User: The target is a bacterial GatB/YqeY domain-containing protein, or possibly one domain of it, and the binder is an 85-residue minibinder.

Target: MVNFKMEDFMINDLKKMMIKAKMEKDTFKSSILSTLIAEAAMIGKNDGNRETTEAEVLAVIRKFLKGVNENIKLLNEMGKDTSDAVREKELLESLMPAQFTKEQLEQKISEIISKLPEKSPKMMGQIMGELKKKYDGQYDAGTASDIVKTELSGR

Starting binder: GSEEEARRRLVRALRRMAAHPLPGVDREDVEALREAADAAEAGMEPREAIRRLVEAMIELHGGRIPPALSMIIYRAKEAIRGDDQ

What is the site like?

Model: It is mostly helical, mixing nonpolar target residues such as F64, L74 and M78 with charged ones such as E39, E70 and D84. Structures and outcomes here are computed, not measured, with each effect coming from a comparison of how a structure predictor rates the interfaces. Every variant is compared with the baseline, the best design so far.

User: What does the binder mutation E55D do?

Model: The predicted effect is neutral, so the baseline stays. In the binder's third helix, E55 rests against target M78 and K80. The shorter aspartate keeps M78 and forms a salt bridge with K80, but binder S70 and I73 lose some packing, which may offset that gain.

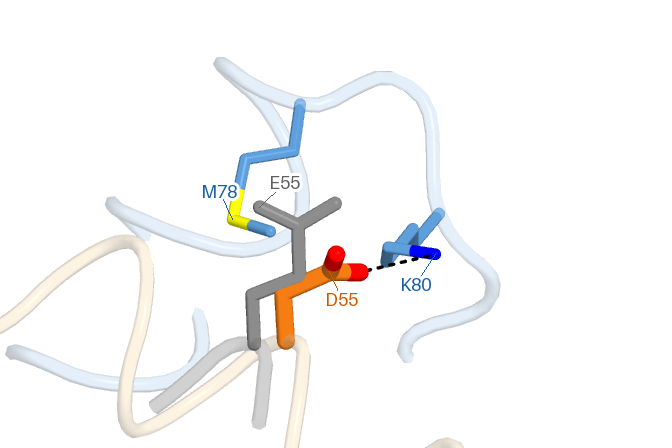
E55D beside target M78 and K80, with the old side chain gray, the new one orange and target residues blue. Throughout, dashed lines are the polar contacts of just the one model drawn; the text goes by what most predictions agree on, which may be fewer bonds.

User: And I65L, in the loop before the fourth helix?

Model: It is predicted to bind better and becomes the baseline. Isoleucine lies against target D84 and A85. Leucine trades A85 for F28 and E88, and its backbone hydrogen-bonds to D84. Branching farther from the backbone probably lets it fit this spot more comfortably.

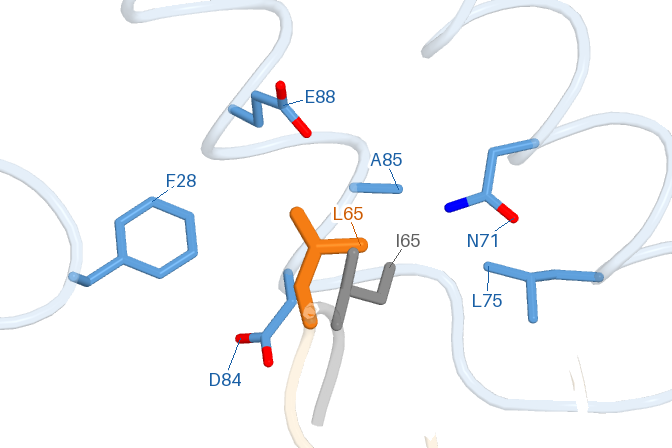
I65L with target F28, D84, A85 and E88.

User: What about Y74D, in the fourth helix?

Model: The predicted effect is strongly negative. Tyrosine lies along target K63 and K66, whose long side chains can cushion a ring. Aspartate instead touches G67 and hydrogen-bonds to N71 in a shifted pose, and binder P23 loses target T35 and A38. The ring seems to help position the binder.

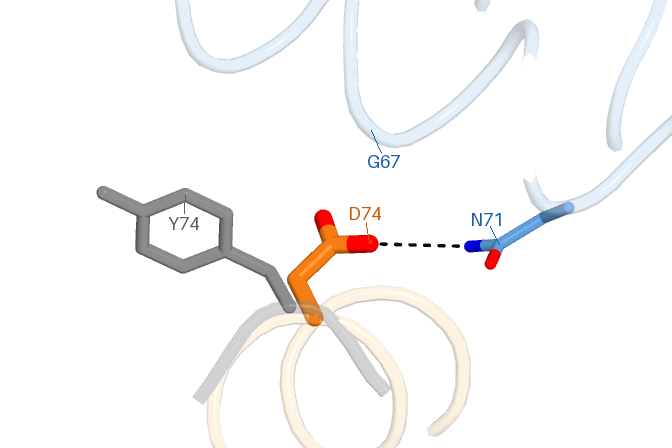
Y74D with target G67 and N71, the old binder laid onto the new pose.

User: How does the loop mutation R64S fare?

Model: It is expected to reduce affinity. Arginine forms a salt bridge with target D84, though it also sits near the like-charged R87. Serine only grazes D84, and binder R51 loses its bridge to target E77. This variant alone cannot show which loss matters.

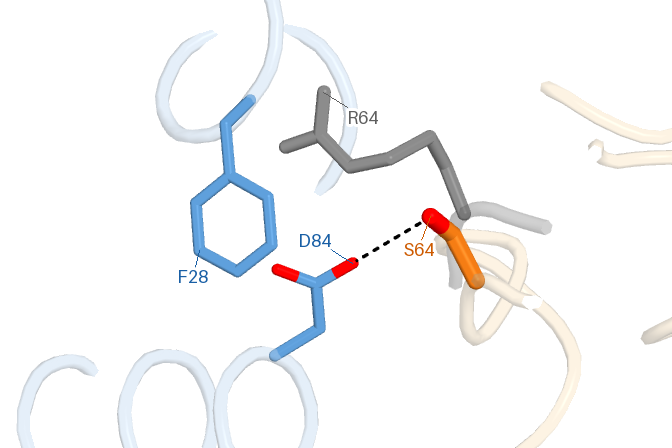
R64S with target F28 and D84.

User: And I58V, in the third helix?

Model: It is predicted to bind much worse. Isoleucine only brushes target L75, while valine meets K80 in a shifted pose where binder L65 no longer packs against target D84. So light an original contact hardly explains this, though isoleucine may support the binder's own helix packing.

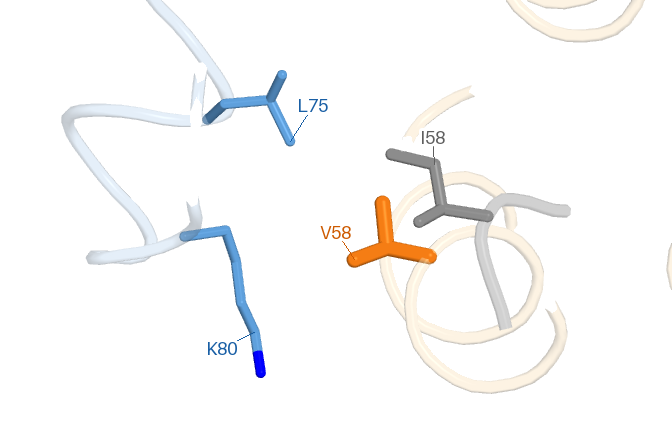
I58V with target L75 and K80.

User: What happens with R64N?

Model: This one is predicted to be tolerated, with no gain over the baseline. Like serine, asparagine gives up the salt bridge and scarcely reaches target D84, so that bridge appears dispensable. Binder R51 keeps its own bridge this time, which might account for the difference.

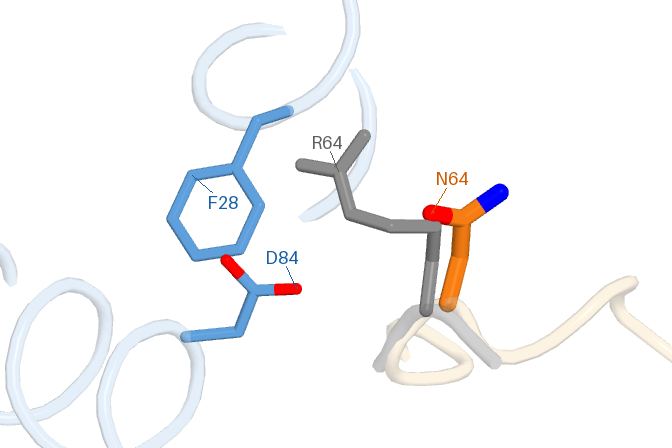
R64N with target F28 and D84.

User: What about E55G?

Model: It is far inferior by the score. Glutamate leans on target K80, whereas glycine makes only faint contact with M78, and the binder shifts. Since aspartate is tolerated, the likely problem is losing the side chain altogether, along with glycine's tendency to loosen helices.

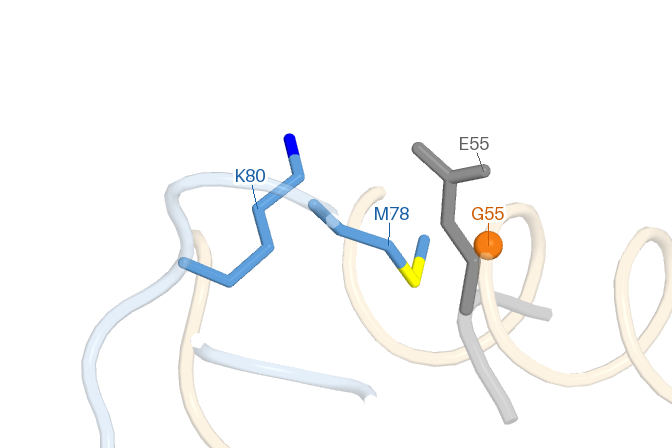
E55G with target M78 and K80.

User: And R75T, in the fourth helix?

Model: Predicted binding is essentially unchanged, and the baseline stands. Arginine pairs with target E39, while threonine has no consistent target contact. That salt bridge seems optional, as solvent-exposed ion pairs often are.

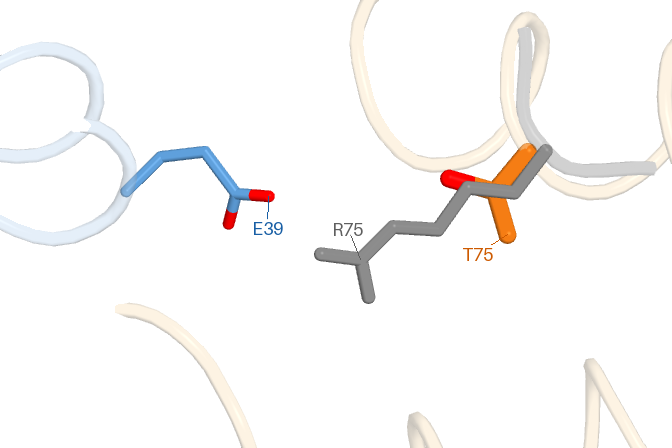
R75T with target E39.

User: How does I73E do, on the same helix?

Model: It is predicted to be highly damaging. Isoleucine sits against target G67, E70 and N71. Glutamate hydrogen-bonds to N71 but brings a negative charge close to E70, and the pose moves. Repulsion and lost nonpolar packing are both plausible causes.

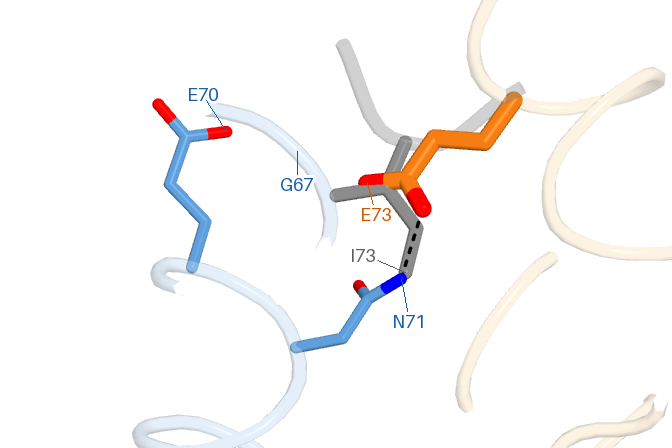
I73E with target G67, E70 and N71.

User: What does L65F do?

Model: It is expected to reduce affinity sharply. The backbone hydrogen bond to target D84 survives, but the ring lies against N71, L75 and A85 instead of F28, D84 and E88. Binder S70, I73 and K77 also lose contacts, suggesting that the extra bulk disturbs the fourth helix.

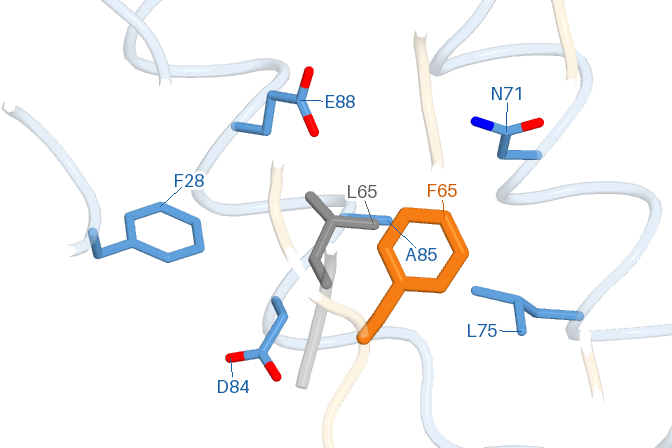
L65F with target F28, N71, L75, D84, A85 and E88.

User: And R75Q?

Model: The predicted effect is heavily negative. Glutamine drops the bridge to target E39 and finds no lasting replacement, and the binder slides into another pose. Threonine loses the same bridge without penalty, so the local contacts do not explain this result.

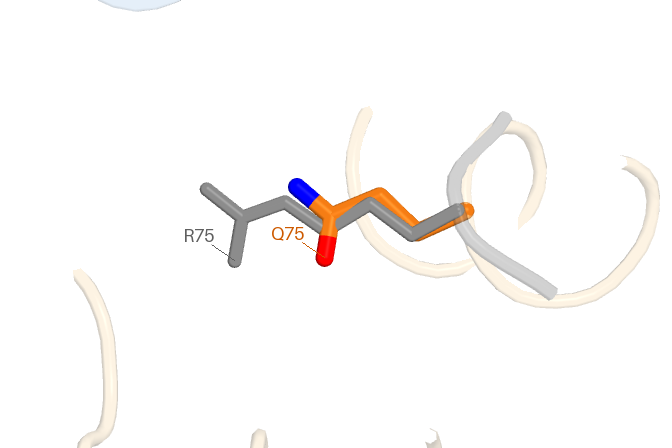
R75Q, with the old binder laid onto the new pose and no target residue close enough to draw.

User: What about L69A, in the fourth helix?

Model: It is predicted to bind worse. Both leucine and alanine merely skim target N71, but binder L65 loses its packing against target D84, and binder I73 its packing against E70. Leucine may act indirectly, by bracing these neighbors.

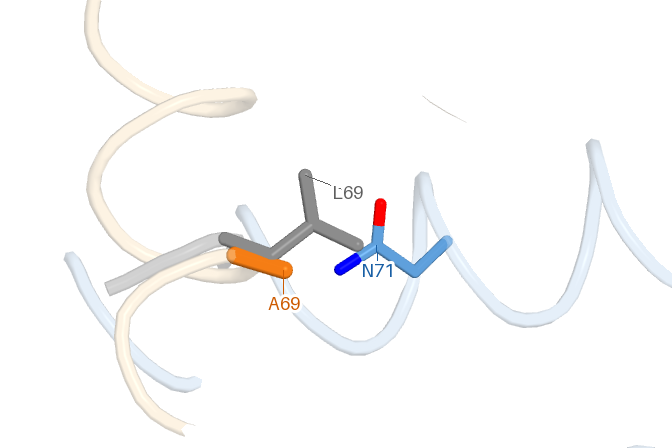
L69A with target N71.

User: How does V54Q fare, in the third helix?

Model: By the score, it is greatly inferior. Valine lightly touches target N71, L74, L75 and M78, a mostly nonpolar patch. Glutamine hydrogen-bonds to N71 and presses on L74, but the pose changes and binder R51 leaves target M78. A longer, polar side chain probably fits poorly here.

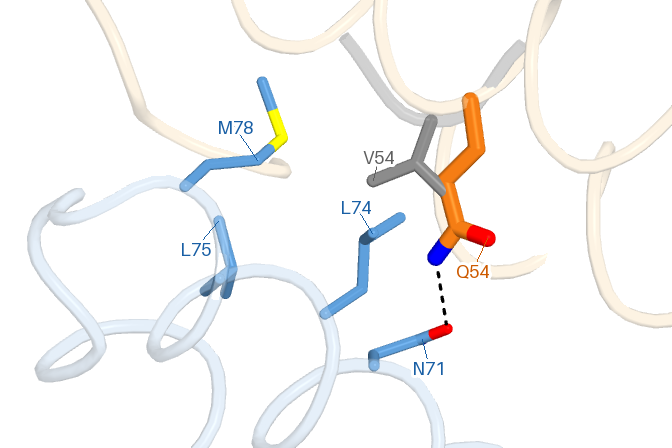
V54Q with target N71, L74, L75 and M78.

User: And I73Y?

Model: This variant is predicted to bind far worse. Tyrosine keeps target E70 and N71 and reaches L74, but loses isoleucine's contact with G67, while binder K77 stops packing against E70. Together with the glutamate result, this suggests that the surface by the glycine suits a compact, nonpolar partner.

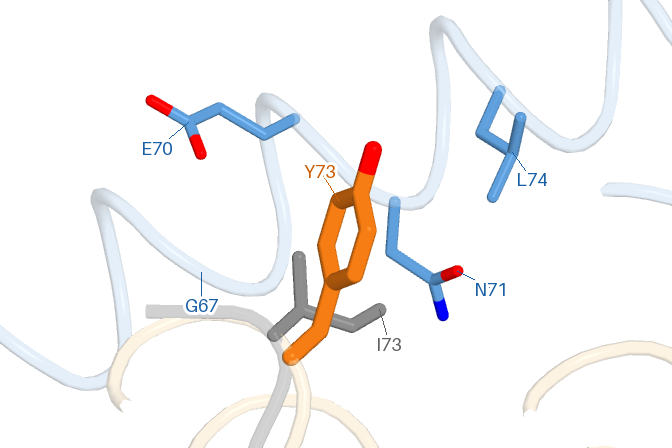
I73Y with target G67, E70, N71 and L74.

User: What does K77F do, a helical turn farther along?

Model: It is expected to enhance affinity and is carried forward as the baseline. Lysine lies against target E70 and forms a salt bridge with it. Phenylalanine gives up the bridge, stays against E70 and extends to L74. Covering that leucine is probably worth more than the ion pair.

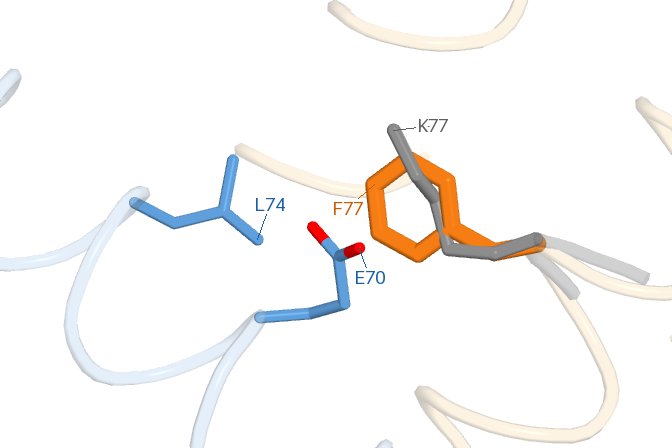
K77F with target E70 and L74.

User: And R51Y, in the third helix?

Model: The prediction is that it is severely damaging. Arginine forms a salt bridge with target E77 and rests on M78. Tyrosine loses both and settles on L74 in a shifted pose. Arginine's reach and charge seem to help hold this helix in place.

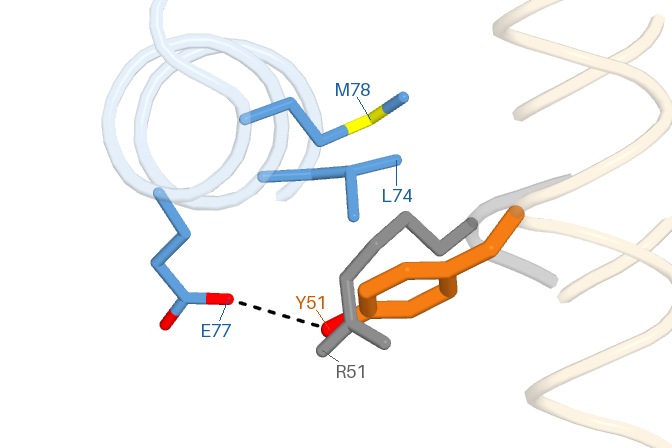
R51Y with target L74, E77 and M78.

User: Which design is best overall?

Model: The one carrying I65L and K77F. It is predicted to bind far better than the starting binder, and its interface is modelled with confidence.

Final binder: GSEEEARRRLVRALRRMAAHPLPGVDREDVEALREAADAAEAGMEPREAIRRLVEAMIELHGGRLPPALSMIIYRAFEAIRGDDQ

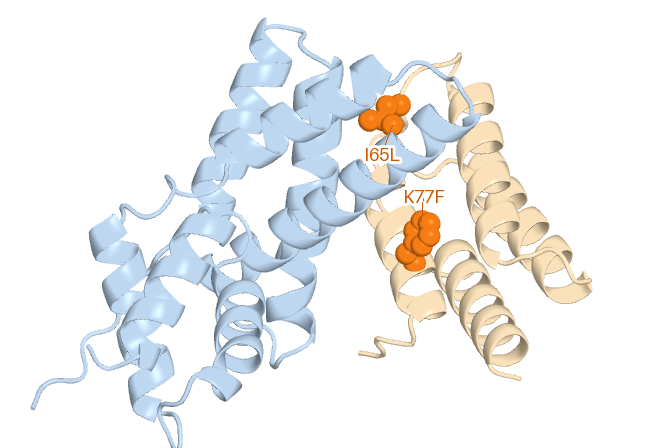
The final complex, with the target pale blue, the binder pale orange and side chains that differ from the start as orange spheres.

User: So what does this target want from a binder?

Model: The predictions favor well-fitted packing along the target helix that includes F64 to M78. On the binder, that means compact, nonpolar I73 against target G67, Y74 along target K63 and K66, and F77 reaching target L74. Binder S70 and M71 both pack against target F64, though neither is varied. In the loop, leucine is preferred at 65, beside target D84 and E88.

On the binder's third helix, they favor R51 paired with target E77, an acidic residue at 55 near target K80, and aliphatic V54. Binder I58 and L69 look worth keeping despite their light contacts. The salt bridges from binder R64 and R75 appear optional, although the choice of replacement matters.

They disfavor aromatic rings at binder positions 51, 65 and 73, acids at 73 and 74, glycine at 55 and glutamine at 54. A new hydrogen bond to target N71 never makes up for a displaced pose in these predictions.